Client: The target is an iron-sulfur cluster assembly protein from Cytophagales: MQPPITITSRAQNEITSTLKANKIPDEYGLRVGIKGGACSGSIVLGFDTRSSDDLEYAIDGIRVFIDKKHLMYVLGVSVDYEEGLNGSGYTVSTLEKQPNTAN

The starting nanobody, numbered sequentially along its chain, is: EVQLVESGGGLVQPGGSLTLSCAASGFTFSSYGMAWYRQAPGKKRELVAYINSGSGTFYMDSVKGRFTISRDNAKNSVYLQMNSLRAEDTAVYYCAKGEGGDGGFINLIPDYWGQGTLVTVSS

In silico complex, binder last:
């Protein structure tokens, strides 16, 4: 089964180090989903527990939760972590258009 | 328009205390979680503390027992009480708007950030 999203090596490292450093409980995984209106949804990325509507994936050793209703909207998302001189953070992108960044 | 304005940063000696404040506007404050992040020069931005809309809290391990996040929904404000400060706590501290509800979701890409307030811990 092909994974629905990609997590870069930089993002994998940051996710695992954050989970370890904060001693986040084992039932948490990475949530990839959408929020907002029907046509203007943006990608949500965070740590969360599994709900009954979630599909669960193991992607590069990371538990990933995607609500069944969100799967079609997040297919092809790439989760990356960027570091810069004045800041760092997670980024998300899709194959068809620029990811929604906070603005 | 969502606005988040941090204040309370400054220069403090090791072992000292500071209280950071974040004034929020442009959204129904009581319905959303709030977070404090920090970023030291040359380091990655990291989650320090999170408080959900129901006042449940979460802390990074290195600040547990020294820092306390709290909120005052009547003043649309979130606070970070920092005690027993250490040199490694030196950073720009950012207030960020979290997600709605009282769940345990820890947002890794908040849509809205404040401008930051500098905390310097130096002898």
């Amino acid at each position: 089964m092909q994974p629905p999203i990609t997590i870069t090596s930089r993002a994998q490292n940051e996710i695992t180090s954050t989970l370890k450093a904060n001693k986040i409980p084992d039932e948490y995984g990475l949530r990839v989903g959408i929020k907002g209106g029907a046509c203007s949804g943006s990608i949500v990325l965070g740590f969360d527990t599994r709900s009954s509507d979630d599909l669960e994936y193991a992607i590069d050793g990371i538990r990933v939760f995607i609500d069944k209703k969100h799967l079609m909207y997040v297919l092809g998302v790439s989760v990356d972590y960027e570091e810069g001189l004045n800041g760092s953070g997670y980024t998300v992108s899709t194959l068809e258009k620029q990811p929604n960044t906070a603005n | 328009e969502v606005q988040l304005v941090e204040s309370g940063g400054g220069l403090v000696q090791p072992g000292g205390s500071l209280t950071l404040s974040c004034a929020a506007s442009g959204f129904t404050f009581s319905s959303y979680g709030m977070a404090w992040y920090r970023q030291a020069p040359g380091k990655k931005r990291e989650l320090v503390a999170y408080i959900n809309s129901g006042s449940g809290t979460f802390y990074m391990d290195s600040v547990k027992g020294r820092f306390t996040i709290s909120r005052d929904n009547a003043k649309n404000s979130v606070y970070l009480q920092m005690n027993s400060l250490r040199a490694e706590d030196t950073a720009v501290y950012y207030c960020a708007k979290g997600e709605g509800g009282d769940g345990g979701f820890i947002n890794l890409i908040p849509d809205y950030w404040g401008q930051g307030t500098l905390v310097t811990v130096s002898s």

Consultant: Every structure and binding effect discussed here is computed rather than measured.

Client: Is the nanobody variant G104R+N107D a gain or a loss for binding?

Consultant: A predicted gain, so it becomes the reference, the design that further mutations build on. In CDR3, Gly104 only grazes the target, whereas Arg104 rests against target Tyr28 and makes a backbone hydrogen bond to it. Binder position 107 stays marginal either way. Arginine looks the likelier contributor, but the mutations come together.

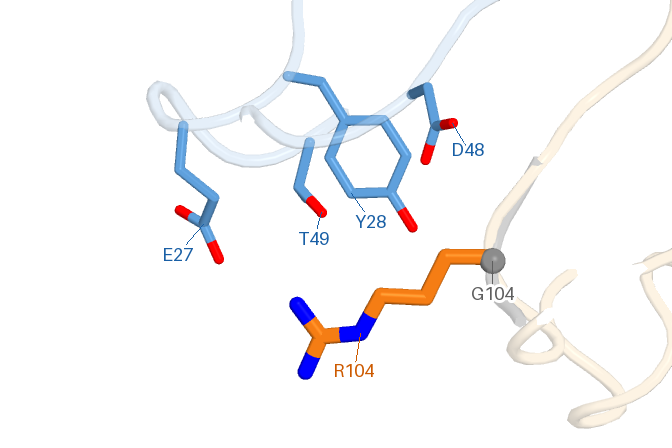
G104R near target Glu27, Tyr28, Asp48 and Thr49, with the old side chain gray, the new one orange and the target's residues blue. Only one of the repeated predictions is pictured each time, with dashes for its possible hydrogen bonds; the text follows the consensus of the predictions, so the two can differ.

Client: Does F58T+P110Y improve recognition of the target?

Consultant: Yes, predicted recognition improves, and both mutations carry forward. In CDR2, Thr58 gives up the packing of Phe58 against target Asn22 and Ile24, while CDR3 position 110 has no stable contact before or after. Binder Asp61 gains a salt bridge to target Lys23, but the contacts do not readily explain the improvement.

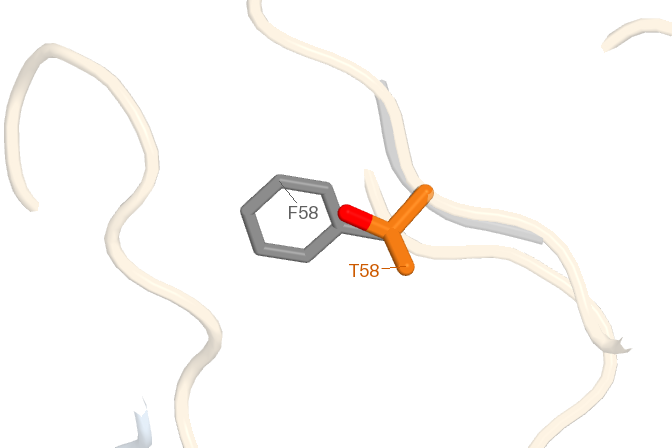
F58T, with the old binder laid onto the new pose and no target residue close enough to draw.

Client: R104K+I106H would impair recognition. True?

Consultant: True, severely, with no reliable binding pose predicted. In the reference, Arg104 pairs with target Glu27 and touches Tyr28 and Thr49, while binder Ile106 lies against target Phe47, their backbones hydrogen bonded. Lysine lacks arginine's broad, flat tip and histidine is more polar than isoleucine, so either could be responsible.

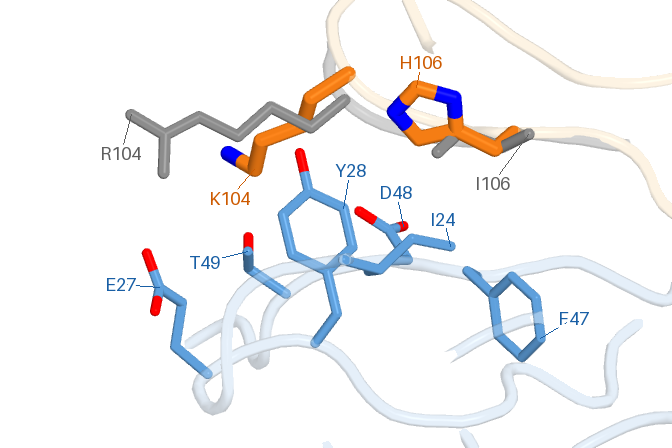
R104K+I106H near target Glu27, Tyr28, Phe47 and Thr49.

Client: Is S31Y+R104F a gain or a loss?

Consultant: A large predicted loss, leaving the nanobody's placement uncertain. Ser31 in CDR1 only brushes target Lys35. Phe104 cannot reproduce arginine's salt bridge to target Glu27, although the bulk of Tyr31 may also matter.

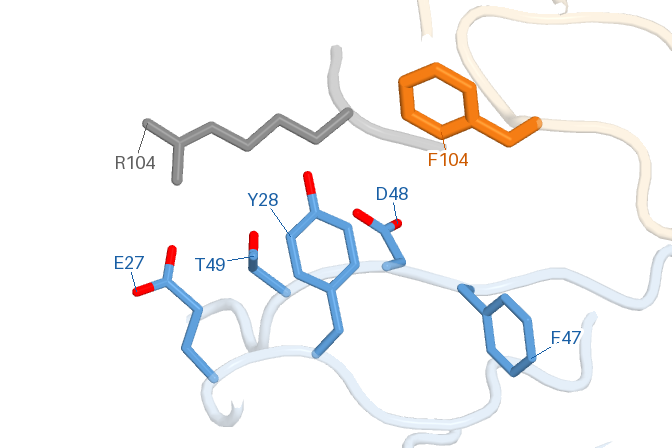
R104F laid onto the reference pose, near target Glu27, Tyr28 and Thr49.

Client: Does I106V+L108I confer better recognition?

Consultant: No, predicted recognition is far worse, and no dependable pose emerges. Leu108 in CDR3 shares a backbone hydrogen bond with target Leu45 and nestles against Leu45, Gly46, Phe47 and Tyr90. Binder positions 106 and 108 thus pair with a target strand, where even small changes of shape may spoil the fit.

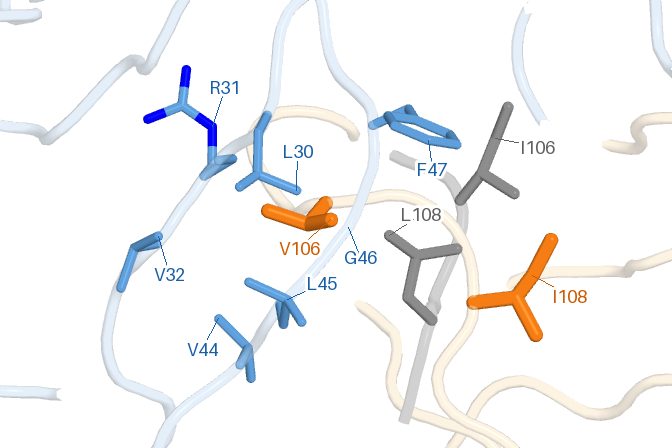
I106V+L108I laid onto the reference pose, near target Leu45, Gly46 and Phe47.

Client: S31Y+L108Y would weaken recognition. Is that so?

Consultant: Yes, the predicted damage is large, again without a trustworthy pose. Tyrosine may be too big or polar for the hydrophobic site of Leu108. However, both variants containing S31Y fare badly, so the blame stays unresolved.

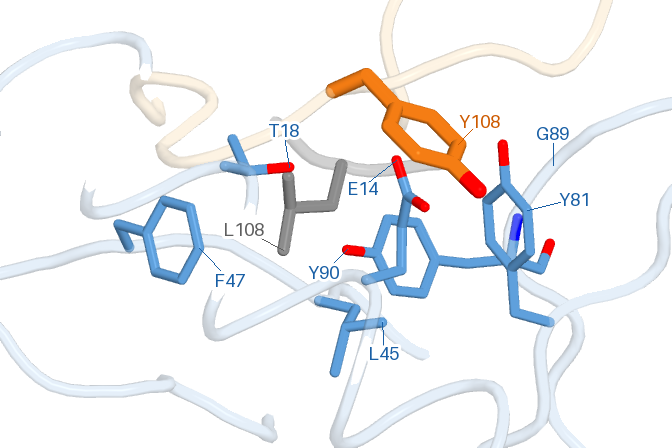
L108Y laid onto the reference pose, near target Leu45, Phe47 and Tyr90.

Client: In your view, does G100D help or hurt binding?

Consultant: It is predicted to hurt. Gly100 in CDR3 skims target Lys35, while Asp100 finds no lasting partner. Binder Glu99 trades its backbone hydrogen bond to target Lys35 and its packing on Val44 for a salt bridge to Lys35, and binder Asp102 approaches the like-charged target Asp48. Glycine's flexibility probably helps this loop settle.

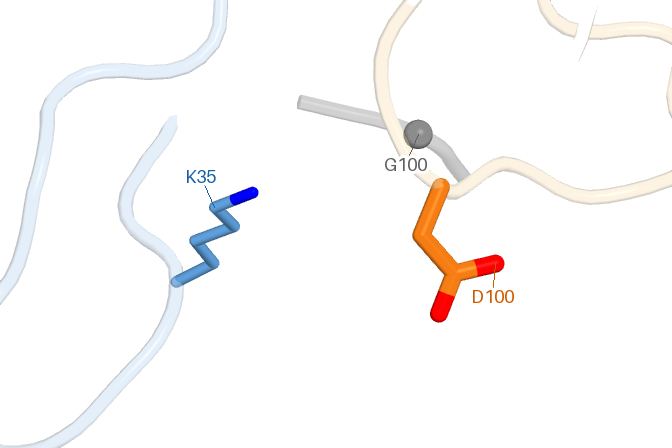
G100D near target Lys35.

Client: Does T58F improve recognition?

Consultant: Yes, predicted recognition improves greatly, making this the reference. Where threonine has no stable contact, the restored ring covers target Asn22 and Ile24, plausibly burying more surface. Binder Ile109 also regains target Tyr90. This design differs from the G104R+N107D variant only by P110Y, so that mutation evidently helps, perhaps through loop shape.

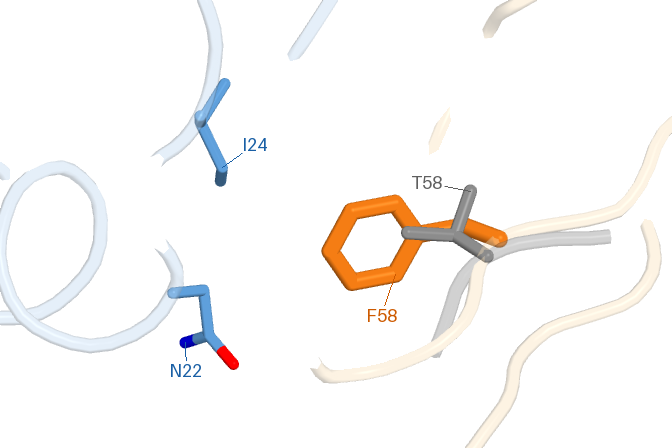
T58F near target Asn22 and Ile24.

Client: F58N+D107N would impair recognition. True?

Consultant: True, it is predicted to suffer badly, with no convincing pose. Small, polar Asn58 probably cannot replace the ring against target Asn22 and Ile24. Binder Asp107 only grazes target Leu45 and Gly46, but its reversion could contribute.

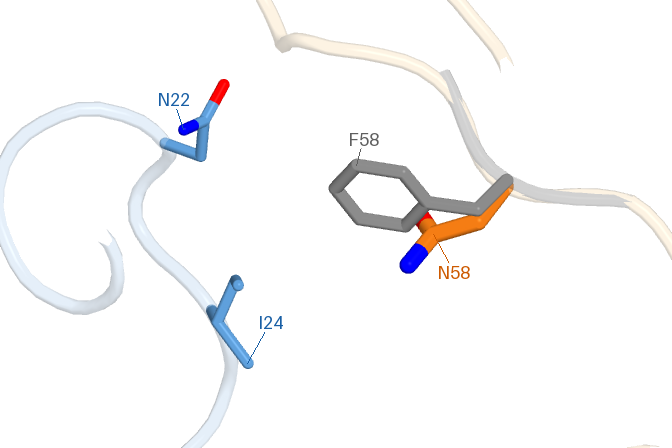
F58N laid onto the reference pose, near target Asn22 and Ile24.

Client: Would you call F58V+E99Q a gain or a loss?

Consultant: A predicted loss. Val58 reaches target Asn22 but not Ile24, and Gln99 keeps the backbone hydrogen bond to target Lys35 but leaves Val44. Both shed packing, and a new backbone hydrogen bond from binder Tyr59 to target Asn22 apparently does not compensate.

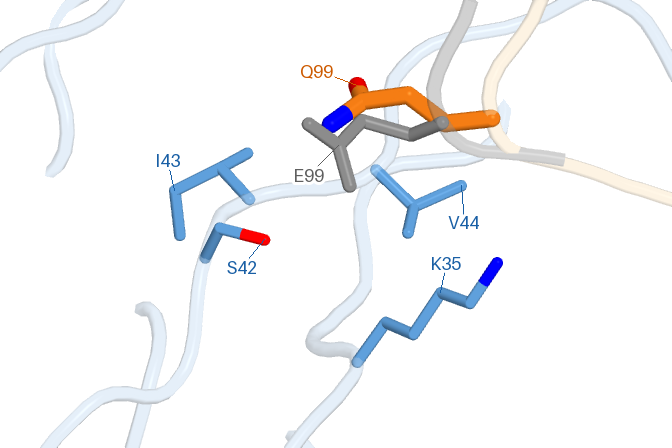
E99Q near target Lys35, Ser42, Ile43 and Val44.

Client: Does E99G+F105M give better recognition?

Consultant: No, modelled recognition worsens sharply. In CDR3, Met105 touches the same target residues as Phe105: Arg31, Val44, Leu45, Gly46 and Asp48. Gly99 loses target Lys35 and Val44, and binder Ser31 loses the backbone hydrogen bond it makes to Lys35 in this reference. Removing glutamate may be the main cost, though methionine could also fit less snugly than a ring.

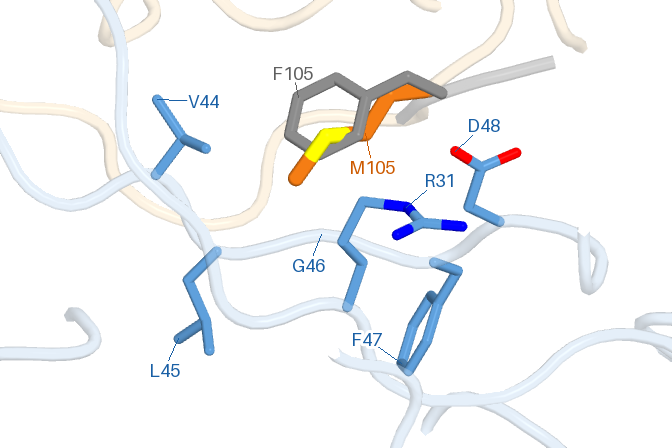
F105M near target Arg31, Val44, Leu45, Gly46 and Asp48.

Client: Y32F+L108I would harm recognition. True?

Consultant: Not true; predicted recognition holds about steady, and the reference stays. Position 32 in CDR1 brushes target Lys35 either way, and Ile108 keeps leucine's backbone bond and packing partners. That casts suspicion on valine in I106V+L108I, although that variant has a different background.

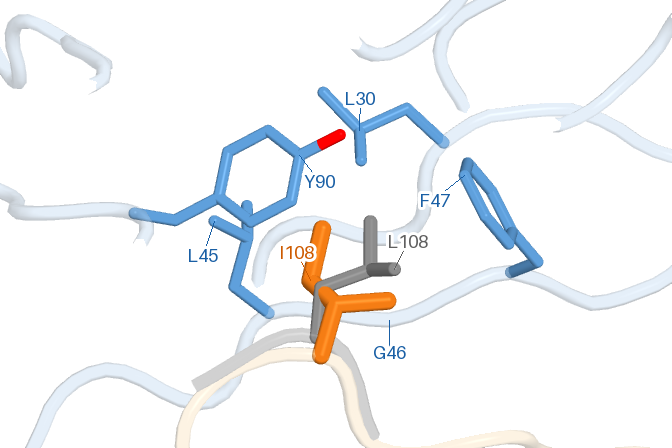
L108I near target Leu45, Gly46, Phe47 and Tyr90.

Client: Is Y32S a gain or a loss?

Consultant: Seemingly neither; it is a predicted wash and is not kept. Ser32 drops only a glancing contact with target Lys35, suggesting that the ring contributes little.

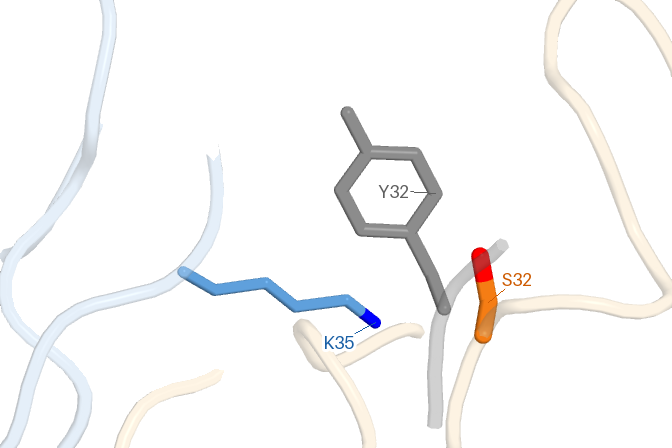
Y32S near target Lys35.

Client: Does G100E confer improved recognition?

Consultant: No, computed recognition is much worse. Glu100 makes no stable contact, binder Ser31 and Glu99 lose their backbone hydrogen bonds to target Lys35, and Glu99 leaves target Val44. As with G100D, a new salt bridge from Glu99 to that lysine seems a poor exchange.

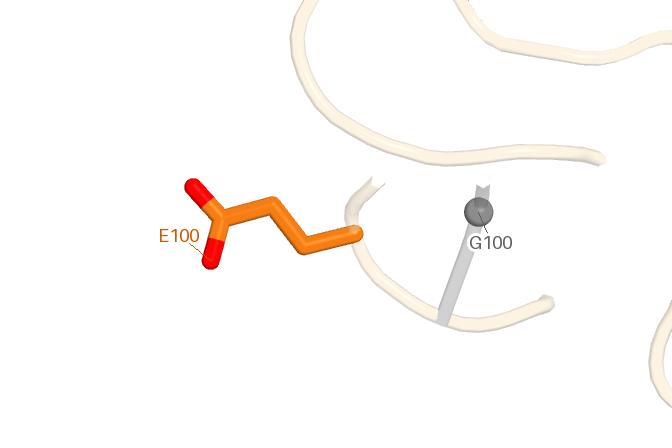
G100E, with the old binder laid onto the new pose and no target residue close enough to draw.

Client: G100I+F105S would impair recognition. Is that true?

Consultant: True, recognition is expected to decline. Ile100 gains packing against target Arg31 and Val44, but Ser105 retains only Asp48 from the target patch that phenylalanine covers. Binder Phe58 also shifts from target Asn22 and Ile24 to Tyr28. Lost aromatic coverage and a stiffer loop are both plausible causes.

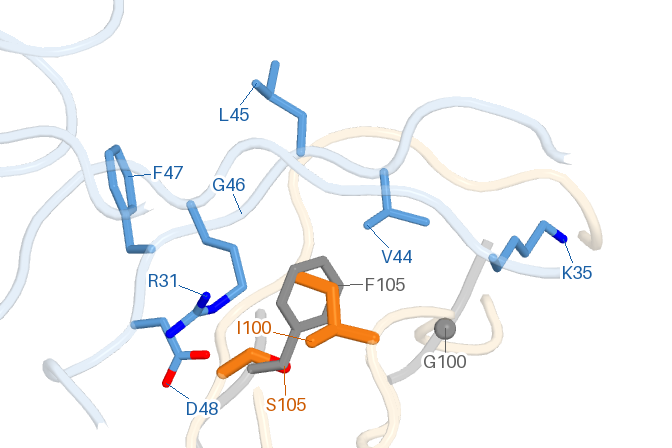
G100I+F105S near target Arg31, Lys35, Val44 and Asp48.

Client: Is F105I+I106F a gain or a loss for binding?

Consultant: A predicted loss. Ile105 moves off the patch around target Val44 to Tyr28 and Phe47. Phe106 keeps the backbone bond to target Phe47 and also reaches Thr18 and Ile24. The loop seems to slip, bringing binder Arg104 near target Arg31, where the positive charges may repel.

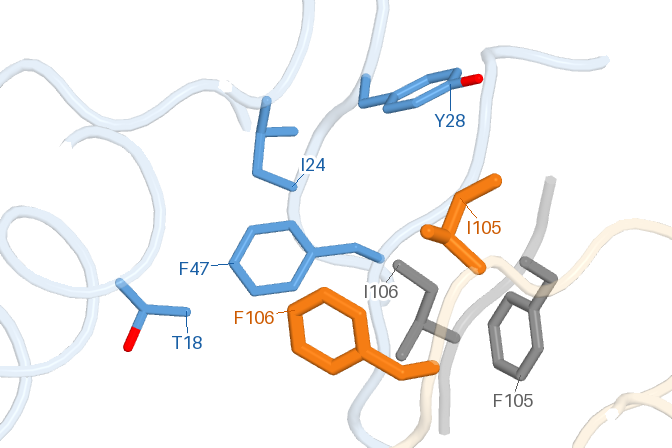
F105I+I106F near target Thr18, Ile24, Tyr28 and Phe47, with the old binder laid onto the new pose.

Client: Does S31D+L108F improve recognition?

Consultant: No, predicted recognition falls steeply. Asp31 loses serine's backbone hydrogen bond to target Lys35. Phe108 keeps leucine's contacts and adds target Leu30, but binder Ile109 loses target Tyr90, perhaps through crowding. Either mutation could account for the drop.

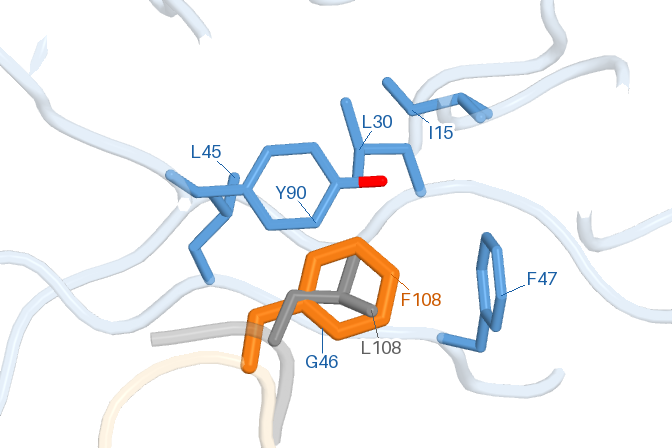
L108F near target Leu30, Leu45, Phe47 and Tyr90.

Client: Which design is best overall?

Consultant: The reference obtained with T58F, which amounts to G104R+N107D+P110Y and is predicted to bind far better than the start: EVQLVESGGGLVQPGGSLTLSCAASGFTFSSYGMAWYRQAPGKKRELVAYINSGSGTFYMDSVKGRFTISRDNAKNSVYLQMNSLRAEDTAVYYCAKGEGGDGRFIDLIYDYWGQGTLVTVSS

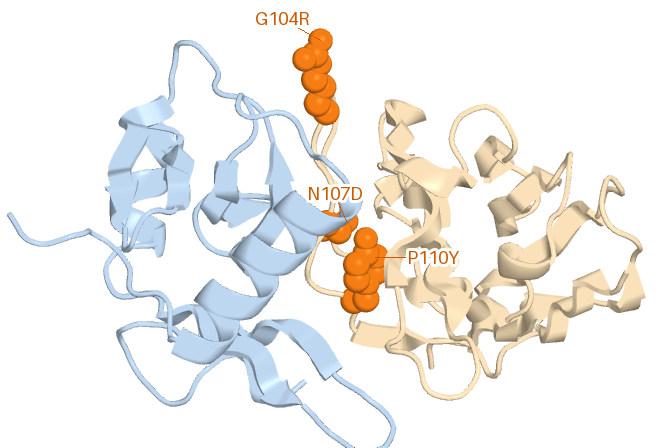
The whole final complex, with the target pale blue, the binder pale orange and the side chains that differ from the start as orange spheres.

Client: What does this target want from a binder?

Consultant: The predictions favor a CDR3 that pairs backbone to backbone with target Leu45 and Phe47 and covers that strand with hydrophobic side chains: Phe105, Ile106, and leucine or possibly isoleucine at 108, with Ile109 against target Tyr90. The clearest single preference is binder Phe58 over target Asn22 and Ile24.

They also favor Arg104 against target Tyr28, supported only together with Asp107, and Tyr110, whose benefit the contacts leave unexplained. Binder Ser31 and Glu99 hold target Lys35 through backbone hydrogen bonds, while framework Lys44 and Asp61 form salt bridges with target Glu14 and Lys23, respectively. Binder position 32 appears tolerant.

They disfavor replacing binder Gly100 with an acid. Less certainly, because the evidence comes from paired mutations, they disfavor aromatics at binder position 108, losing the ring at 105, and replacing Ser31, Glu99, Arg104 or Ile106.